Sequence variants of a minibinder against bacterial cytidine deaminase

Target, bacterial cytidine deaminase: MDRLIEAALAARENAHAPFSNFRVGAAVEDANGRVFTGCNVENATYGLTLCAERVAIFKAISEGARKFVRVAVVADTDSPTPPCGACRQILWEFCGDVELVLTNLHGQTETVRLGELFPRPFDASFL

Starting minibinder: GLTLMQRHFRAIHALYSLGFDIRGIDPELAAEAEAILDAAEDYELYRALEAGDPEAEARSRDFIRRFRELIRRIQERLRQ

Modelled complex:
């Protein structure tokens, strides 16, 4: 198993999702091989909710990391799930066209570039 | 299956996400999404849903229907 995916899986166990019961883990790897992790932390006021990717990247930035090479996202879904629109914008700001490794808990993994998801997607993502 | 509270929160999540996707393409549709999300923000709603309050359940189902309609409109616009 990819070690970045393993880190994201471990982080997912700490998710605080009392409202949705949708638990996500994320891991970001910087250019020096450091790994920073996060899980989603929900708030009853949705605008204050933090997605796993945001937690991971903000932790990395706060510890001085600046260049990132890969991001892993893990969720319990039937197929790998991309970051939400807010997190796509945040990841773009700090990581640019970074490689995303998206995996579920059933062994399915999809690798995409962030730029492929960001400008005007025409998919019917989760409803 | 998901509880009503889980469906409500997940629908807000989906609409919030799509609002970011659409804002650079159709700002008026993005503003509609923001307005309904603001109207639906109700800290006490989740407590009342947990308690099984029938009035809260009716409000939640109405918001979910409205979220899904706007989600469909945004997705259609993104396909163009």
């Amino acid at each position: 198993m990819d070690r970045l995916i393993e880190a994201a899986l471990a982080a997912r166990e700490n998710a605080h999702a009392p409202f949705s019961n949708f638990r996500v883990g994320a891991a970001v790897e910087d250019a020096n091989g450091r790994v920073f992790t996060g899980c989603n932390v929900e708030n009853a006021t949705y605008g204050l909710t933090l997605c796993a990717e945001r937690v991971a990247i903000f932790k990395a930035i706060s510890e001085g990391a600046r260049k990132f090479v890969r991001v892993a996202v893990v969720a319990d879904t039937d197929s790998p799930t991309p970051p939400c629109g807010a997190c796509r914008q945040i990841l773009w700001e700090f990581c640019g066209d970074v490689e995303l490794v998206l995996t579920n808990l059933h062994g399915q993994t999809e690798t995409v570039r962030l730029g492929e998801l960001f400008p005007r997607p025409f998919d019917a993502s989760f409803l | 299956g998901l509880t009503l509270m889980q469906r409500h929160f997940r629908a807000i999540h989906a609409l919030y996400s799509l609002g970011f996707d659409i804002r650079g393409i159709d700002p008026e549709l993005a503003a509609e999404a923001e307005a309904i999300l603001d109207a639906a923000e109700d800290y006490e709603l989740y407590r009342a849903l947990e308690a099984g309050d029938p009035e809260a359940e009716a409000r939640s189902r109405d918001f979910i229907r409205r979220f899904r309609e706007l989600i469909r409109r945004i997705q259609e616009r993104l396909r163009q």

All structures and effects here are computed rather than measured, with each outcome drawn from a comparison of predicted interfaces.

Trial 1. The starting design serves as the parent sequence for p.Arg10Asn + p.Leu78Ile. Binder Arg10, in helix 1, hydrogen bonds to the backbone of target Ser20 and Asn21 and rests against Ser20 and Phe22. Binder Leu78, in helix 4, grazes target Arg120 and Pro121. The pair is predicted to be harmful and is set aside. The variant cannot be placed reliably on the target. Asparagine may be too short to reach arginine's partners, but the two mutations cannot be judged separately.

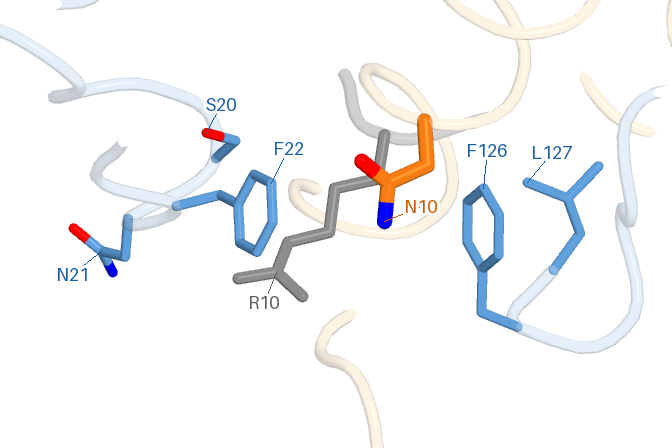
The site of p.Arg10Asn, with the old side chain gray, the new one orange, and target residues, including Ser20, Asn21 and Phe22, blue. Each close-up shows one of several predicted models, with close polar atoms joined by dashes; the description keeps to bonds found in a majority of the models.

Trial 2. The mutation p.Gln75Asn shortens a helix 4 residue that brushes target Asp123 and Ala124. Predicted affinity is essentially unchanged, so the parent sequence stands. Asn75 lies against target Pro121 and hydrogen bonds to the backbone of Phe122, while binder Leu2, Arg7 and Arg10 gain contacts with target Phe126 or Leu127. These additions apparently contribute little.

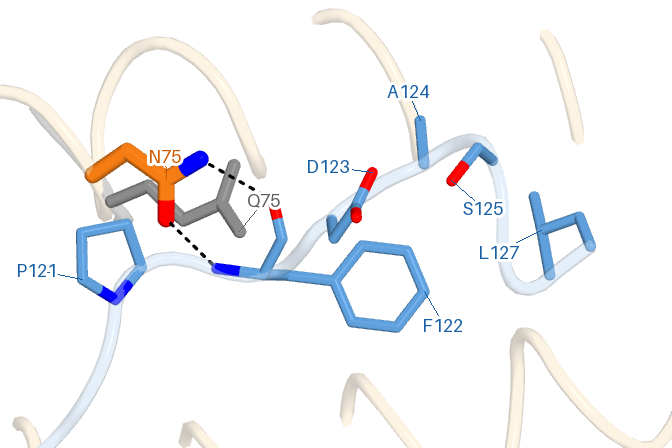
The mutation p.Gln75Asn beside target Pro121, Phe122, Asp123 and Ala124.

Trial 3. In p.Leu78Arg, a positive charge replaces the helix 4 leucine that skims target Arg120 and Pro121. The change is expected to reduce affinity and is not kept. No dependable bound arrangement emerges, so contacts cannot explain the result, although repulsion from target Arg120 is one possibility.

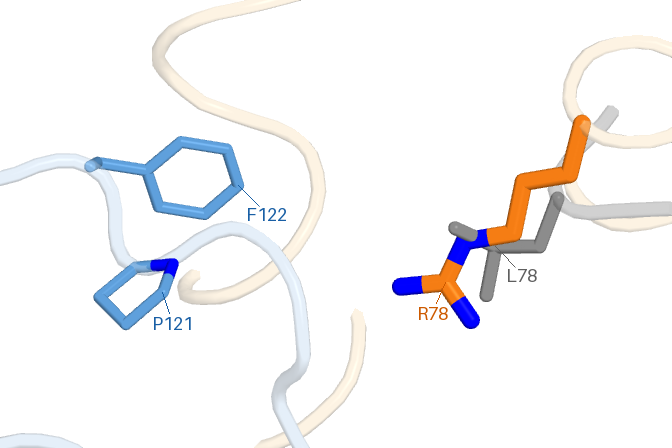
A view of p.Leu78Arg with target Pro121 and Phe122.

Trial 4. Both mutations in p.Phe9Arg + p.Arg23Ala lie in helix 1. Binder Phe9 nestles among target Phe19, Ser20, Glu42 and Tyr46, while binder Arg23 only just reaches target Gln89. The combination is predicted to be harmless, but offers no advantage and is not adopted. Arg9 still meets target Phe19, Ser20 and Tyr46, and adds hydrogen bonds to Thr49 and the backbone of Asn43 and Ala44. Ala23 has no lasting contact. The new bonds may compensate for the lost aromatic ring.

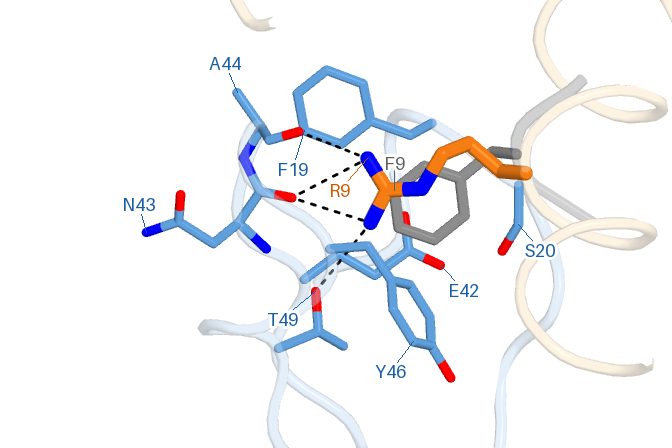
The mutation p.Phe9Arg among target Phe19, Asn43, Ala44, Tyr46 and Thr49.

Trial 5. The pair p.Phe9Tyr + p.Glu41Ser adds a hydroxyl to that same ring and shortens a binder loop residue, Glu41, which touches target Thr45 and hydrogen bonds to the backbone of target Tyr46. This variant is expected to enhance affinity and becomes the parent sequence. Tyr9 preserves the ring's packing and hydrogen bonds to target Thr49 and the Asn43 backbone. Ser41 bonds to the backbone of target Ala44 and Tyr46. Tyrosine plausibly suits a site with both nonpolar and polar partners, and serine may fit closer to the target backbone, but neither can be credited alone.

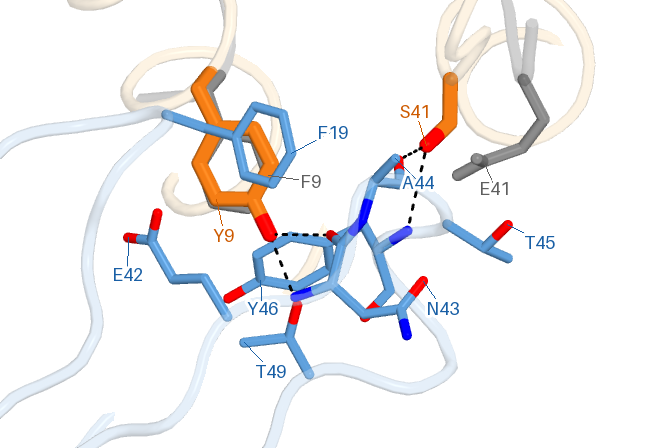
The pair p.Phe9Tyr + p.Glu41Ser with target Phe19, Thr49 and the stretch from Glu42 to Tyr46.

Trial 6. With p.Tyr46Phe, the binder's own Tyr46, which sits in helix 3 against target Phe19 and Ala44, loses its hydroxyl. The mutation is predicted to be helpful and is carried forward. Phe46 keeps the same partners, and binder Glu50 now also meets target Phe19. The hydroxyl had no hydrogen bond to the target, so a plain ring probably matches this nonpolar patch better.

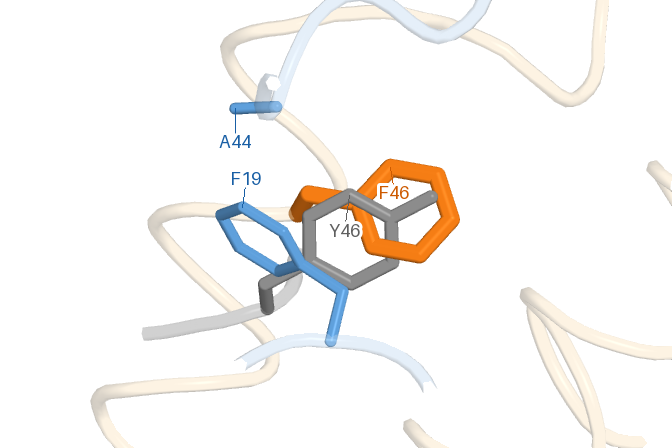
Binder mutation p.Tyr46Phe next to target Phe19 and Ala44.

Trial 7. The mutation p.Tyr9Asn replaces the helix 1 tyrosine that contacts target Phe19, Ser20, Glu42 and Tyr46 and bonds to Asn43 and Thr49. It is expected to reduce affinity sharply, and Tyr9 stays. The variant's position on the target is too uncertain to assign contacts. Asparagine is probably too small for a space that phenylalanine, tyrosine and arginine can all span.

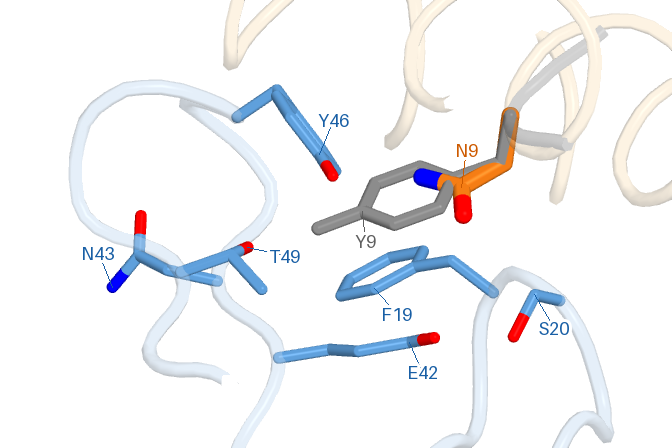
The site of p.Tyr9Asn, with target Phe19, Glu42, Asn43, Tyr46 and Thr49.

Trial 8. In p.His13Ser + p.Arg47Asp, the helix 1 histidine hydrogen bonds to target Tyr46 and lies against it and Cys84, while the helix 3 arginine grazes target Phe19 and Ala44. The predicted effect is neutral, leaving the parent sequence as it is. Ser13 maintains the interactions with target Tyr46 but not Cys84, and Asp47 has no persistent partner. Binder Ser41 regains its bonds to the target backbone, which come and go between models. A smaller hydrogen-bonding residue seems sufficient at position 13 in this combination.

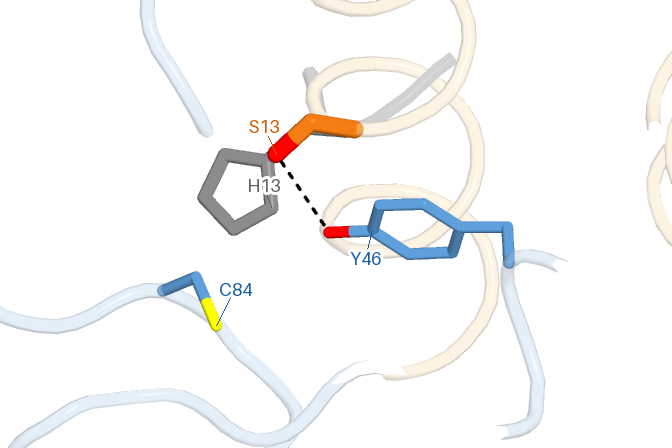
The mutation p.His13Ser beside target Tyr46 and Cys84.

Trial 9. The mutation p.Leu37Ile moves the branch point of a helix 2 side chain that has no consistent contact with the target. It is expected to enhance affinity and joins the parent sequence. Ile37 lightly touches target Tyr46, and binder Ser41 recovers its bonds to the backbone of target Ala44 and Tyr46, while binder Gln6 and Glu50 lose contacts with target Phe19. Isoleucine may help seat the nearby binder loop. However, the same Ser41 bonds appear without benefit in trial 8, so the contacts explain the gain only partly.

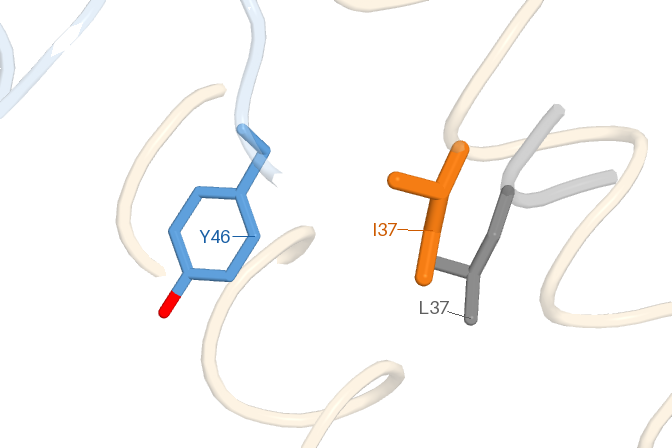
A view of p.Leu37Ile with target Tyr46.

Trial 10. The pair p.Arg10Glu + p.Gln75Leu reverses the charge of the residue bonded to the backbone of target Ser20 and Asn21, and replaces a helix 4 glutamine that now has no regular target contact. It is predicted to be very harmful and is discarded. Glu10 retains only packing against target Ser20, and Leu75 finds no stable partner. Binder Gln6 loses target Asn21, and binder Arg23 loses a hydrogen bond to target Gln89. Position 10 is the likelier cause, since glutamate cannot donate hydrogen bonds to backbone carbonyls, though this trial does not isolate it.

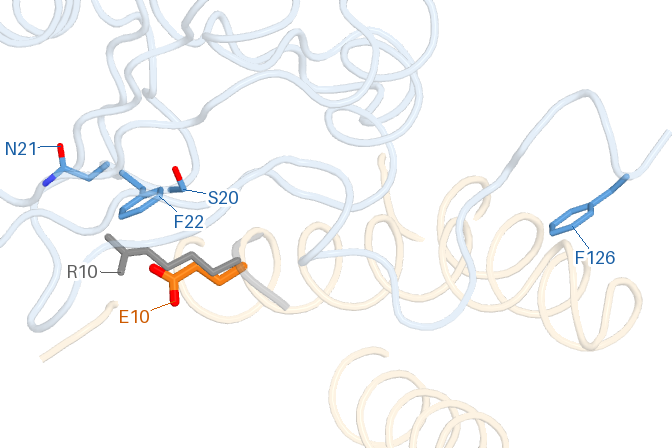
The mutation p.Arg10Glu near target Ser20, Asn21, Phe22 and Phe126.

Trial 11. In p.Arg10Trp, the arginine that engages target Ser20, Asn21 and Phe22 is changed alone. A large fall in affinity is predicted, so Arg10 remains. Tryptophan still lies against target Ser20 and Phe22, but the hydrogen bonds to the backbone disappear, along with the same Gln6 and Arg23 contacts as in trial 10. Bulk apparently cannot replace a long, flexible hydrogen bond donor, a reading that also fits the asparagine and glutamate variants.

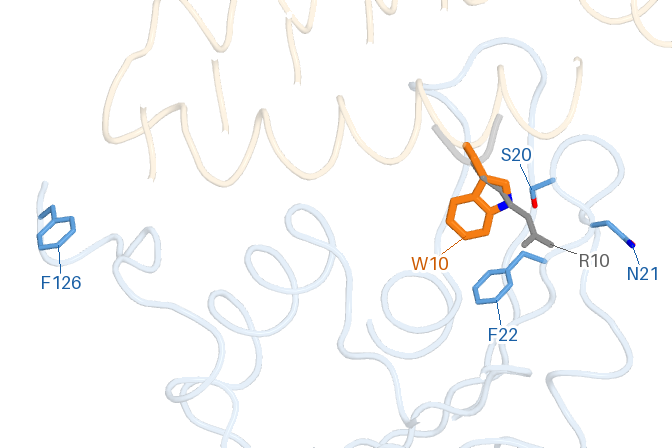
The site of p.Arg10Trp, with target Ser20, Asn21, Phe22 and Phe126.

Trial 12. The mutation p.Ile37Trp enlarges the helix 2 residue that brushes target Tyr46. It is expected to reduce affinity, and the parent sequence keeps isoleucine. Trp37 presses against target Tyr46 and Gly47, and binder Glu50 returns to target Phe19, but binder Ser41 loses its bonds to the target backbone. The large ring may hold the binder loop away, so that added packing comes at the expense of a neighbour's fit.

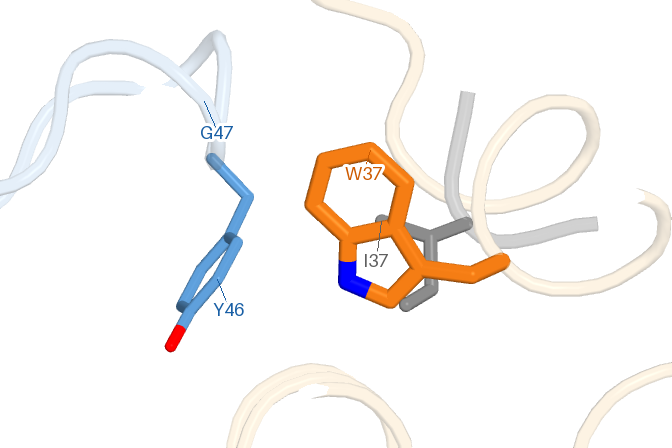
The mutation p.Ile37Trp beside target Tyr46 and Gly47.

Trial 13. Adjacent residues change in p.Asp42Asn + p.Tyr43Arg. Binder Asp42, in the loop, has only a glancing contact with target Ala44, on which binder Tyr43 of helix 3 rests. The pair is predicted to be helpful and gives the new parent sequence. Asn42 forms a backbone-to-backbone hydrogen bond with target Ala44, Arg43 preserves the packing there, and the backbone of binder Phe20 gains a bond to target Gln89. A better-seated loop or the more positive local charge could be responsible, and each mutation's share is unknown.

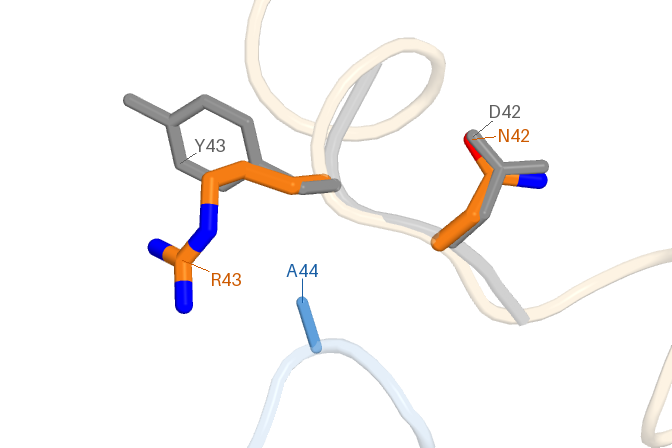
The pair p.Asp42Asn + p.Tyr43Arg with target Ala44.

Trial 14. The mutation p.Ile71Met alters a helix 4 residue with no sustained target contact. It is predicted to be harmless but brings no gain, and is not retained. Methionine likewise fails to engage the target, which probably explains why this exchange of hydrophobic side chains matters so little.

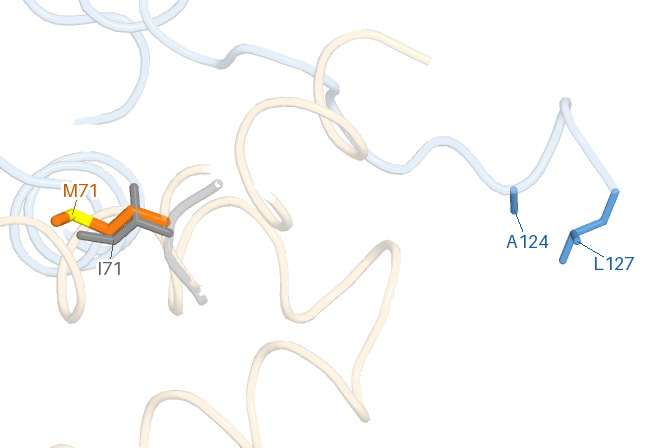
A view of p.Ile71Met with target Ala124 and Leu127.

Trial 15. In p.Ala14Trp + p.Phe20Leu, one helix 1 residue grows and another shrinks. Binder Ala14 sits against target Phe122, while binder Phe20 covers target Gly85 and Ala86 and bonds through its backbone to Gln89. Together the mutations are expected to reduce affinity, and neither is kept. Trp14 makes no reliable contact, and Leu20 touches only target Ala86. Binder Tyr16 and Ile37 also lose their packing against target Ala86 and Tyr46, respectively. Tryptophan may be too large for its place, leucine too small, or both.

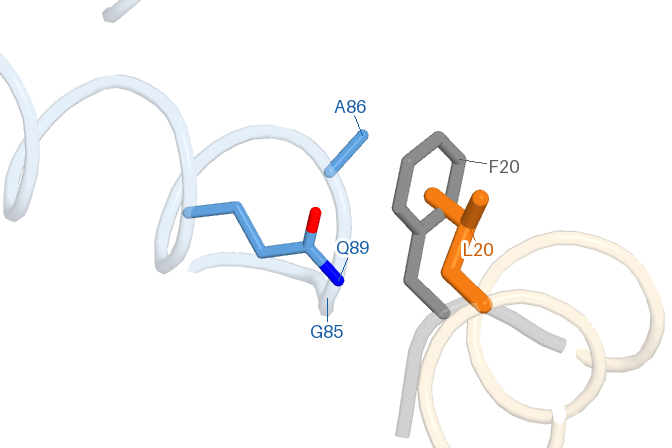
The mutation p.Phe20Leu near target Gly85, Ala86 and Gln89.

Trial 16. With p.Ala11Gln, a longer polar side chain replaces a helix 1 alanine that just reaches target Leu127. Affinity is expected to stay about the same, and the parent sequence is unchanged. Gln11 settles on no target residue, suggesting that the original contact is dispensable.

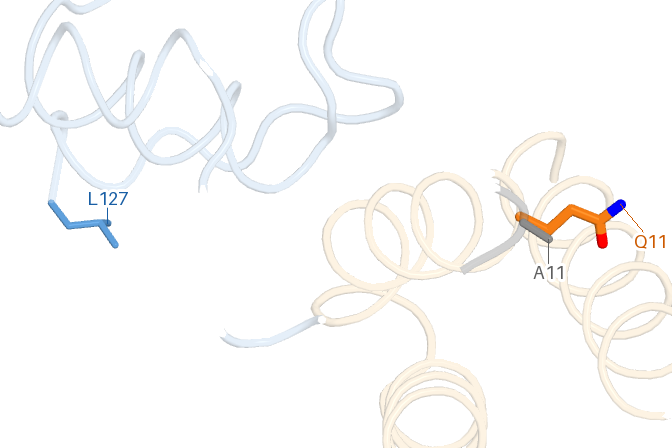
The site of p.Ala11Gln, with target Leu127.

Trial 17. The mutation p.Asn42Ile replaces the binder loop residue whose backbone bonds to that of target Ala44. The prediction shows no appreciable difference, so Asn42 stays. Ile42 merely grazes target Ala44, and binder Ile37 no longer packs against target Tyr46. Neither the asparagine nor its backbone bond therefore seems essential, which cautions against attributing the gain in trial 13 to that bond.

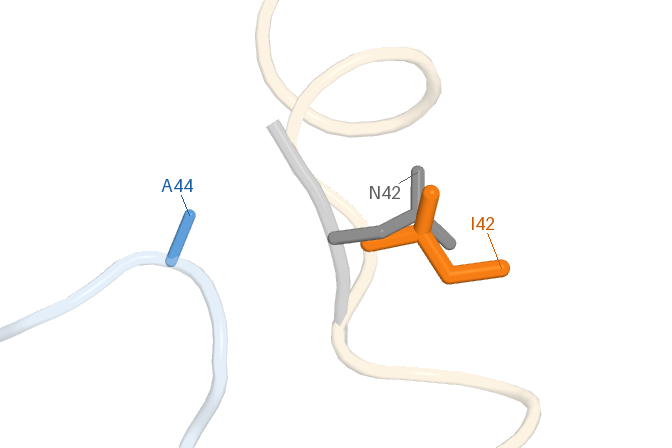
The mutation p.Asn42Ile beside target Ala44.

Trial 18. In p.Ser41Ile, a branched hydrophobic residue replaces the loop serine that touches target Tyr46 and bonds to the backbone of target Ala44 and Tyr46. This is predicted to be very harmful and is rejected. Ile41 lies against target Thr45 and Tyr46 without hydrogen bonding. The bonds from binder Asn42 to target Ala44 and from binder Phe20 to target Gln89 also vanish, as does the packing of binder Ile37. Unlike serine and glutamate, isoleucine has no polar side chain group, and its branching may displace the loop.

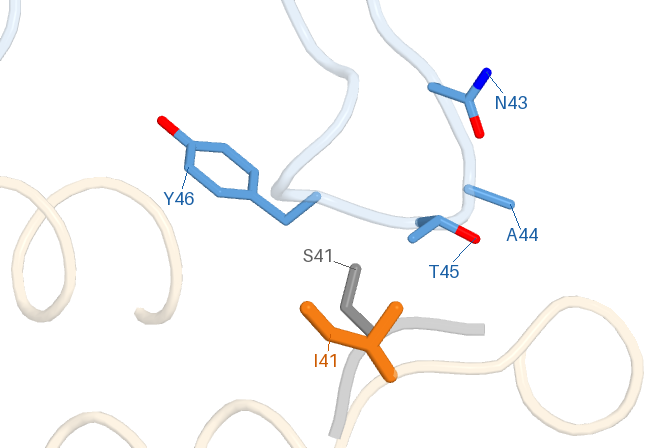
A view of p.Ser41Ile with target Asn43, Ala44, Thr45 and Tyr46.

The best design overall is that of trial 13, carrying p.Phe9Tyr + p.Leu37Ile + p.Glu41Ser + p.Asp42Asn + p.Tyr43Arg + p.Tyr46Phe. Its interface is modelled with confidence, and it is predicted to bind far better than the starting design.

Final sequence: GLTLMQRHYRAIHALYSLGFDIRGIDPELAAEAEAIIDAASNRELFRALEAGDPEAEARSRDFIRRFRELIRRIQERLRQ

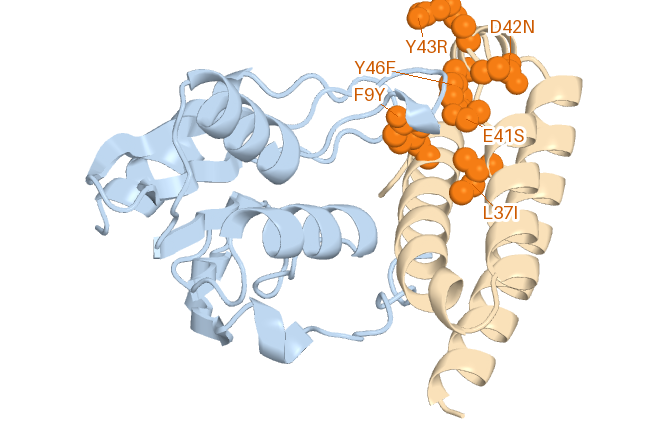
The whole final complex, with the target pale blue, the binder pale orange, and side chains that differ from the start as orange spheres.

Against this target, the predictions favor an interface carried by helix 1 and supported by the loop around position 41. Binder position 9 calls for a large side chain, with tyrosine able both to pack between target Phe19 and Tyr46 and to bond to Asn43 and Thr49. Position 10 favors arginine, which reaches the backbone of target Ser20 and Asn21. Farther along the helix, the best design keeps a small Ala14 against target Phe122 and an aromatic Phe20 over target Gly85 and Ala86, though these are tested only together. Binder Asp21 forms a salt bridge with target Arg88, whose importance is untested.

Beyond helix 1, the predictions favor a small polar serine at binder position 41, a moderately sized isoleucine at 37, and a nonpolar phenylalanine at 46 facing target Phe19 and Ala44. Binder positions 11, 42, 71 and 75 tolerate the single mutations tried. The changes to avoid, as modelled, are replacing Arg10, putting a short residue at 9, a hydrophobic branch at 41, a bulky ring at 37, or arginine at 78. Extra contacts alone do not reliably raise predicted affinity, particularly when hydrogen bonds to the target's exposed backbone are lost in exchange.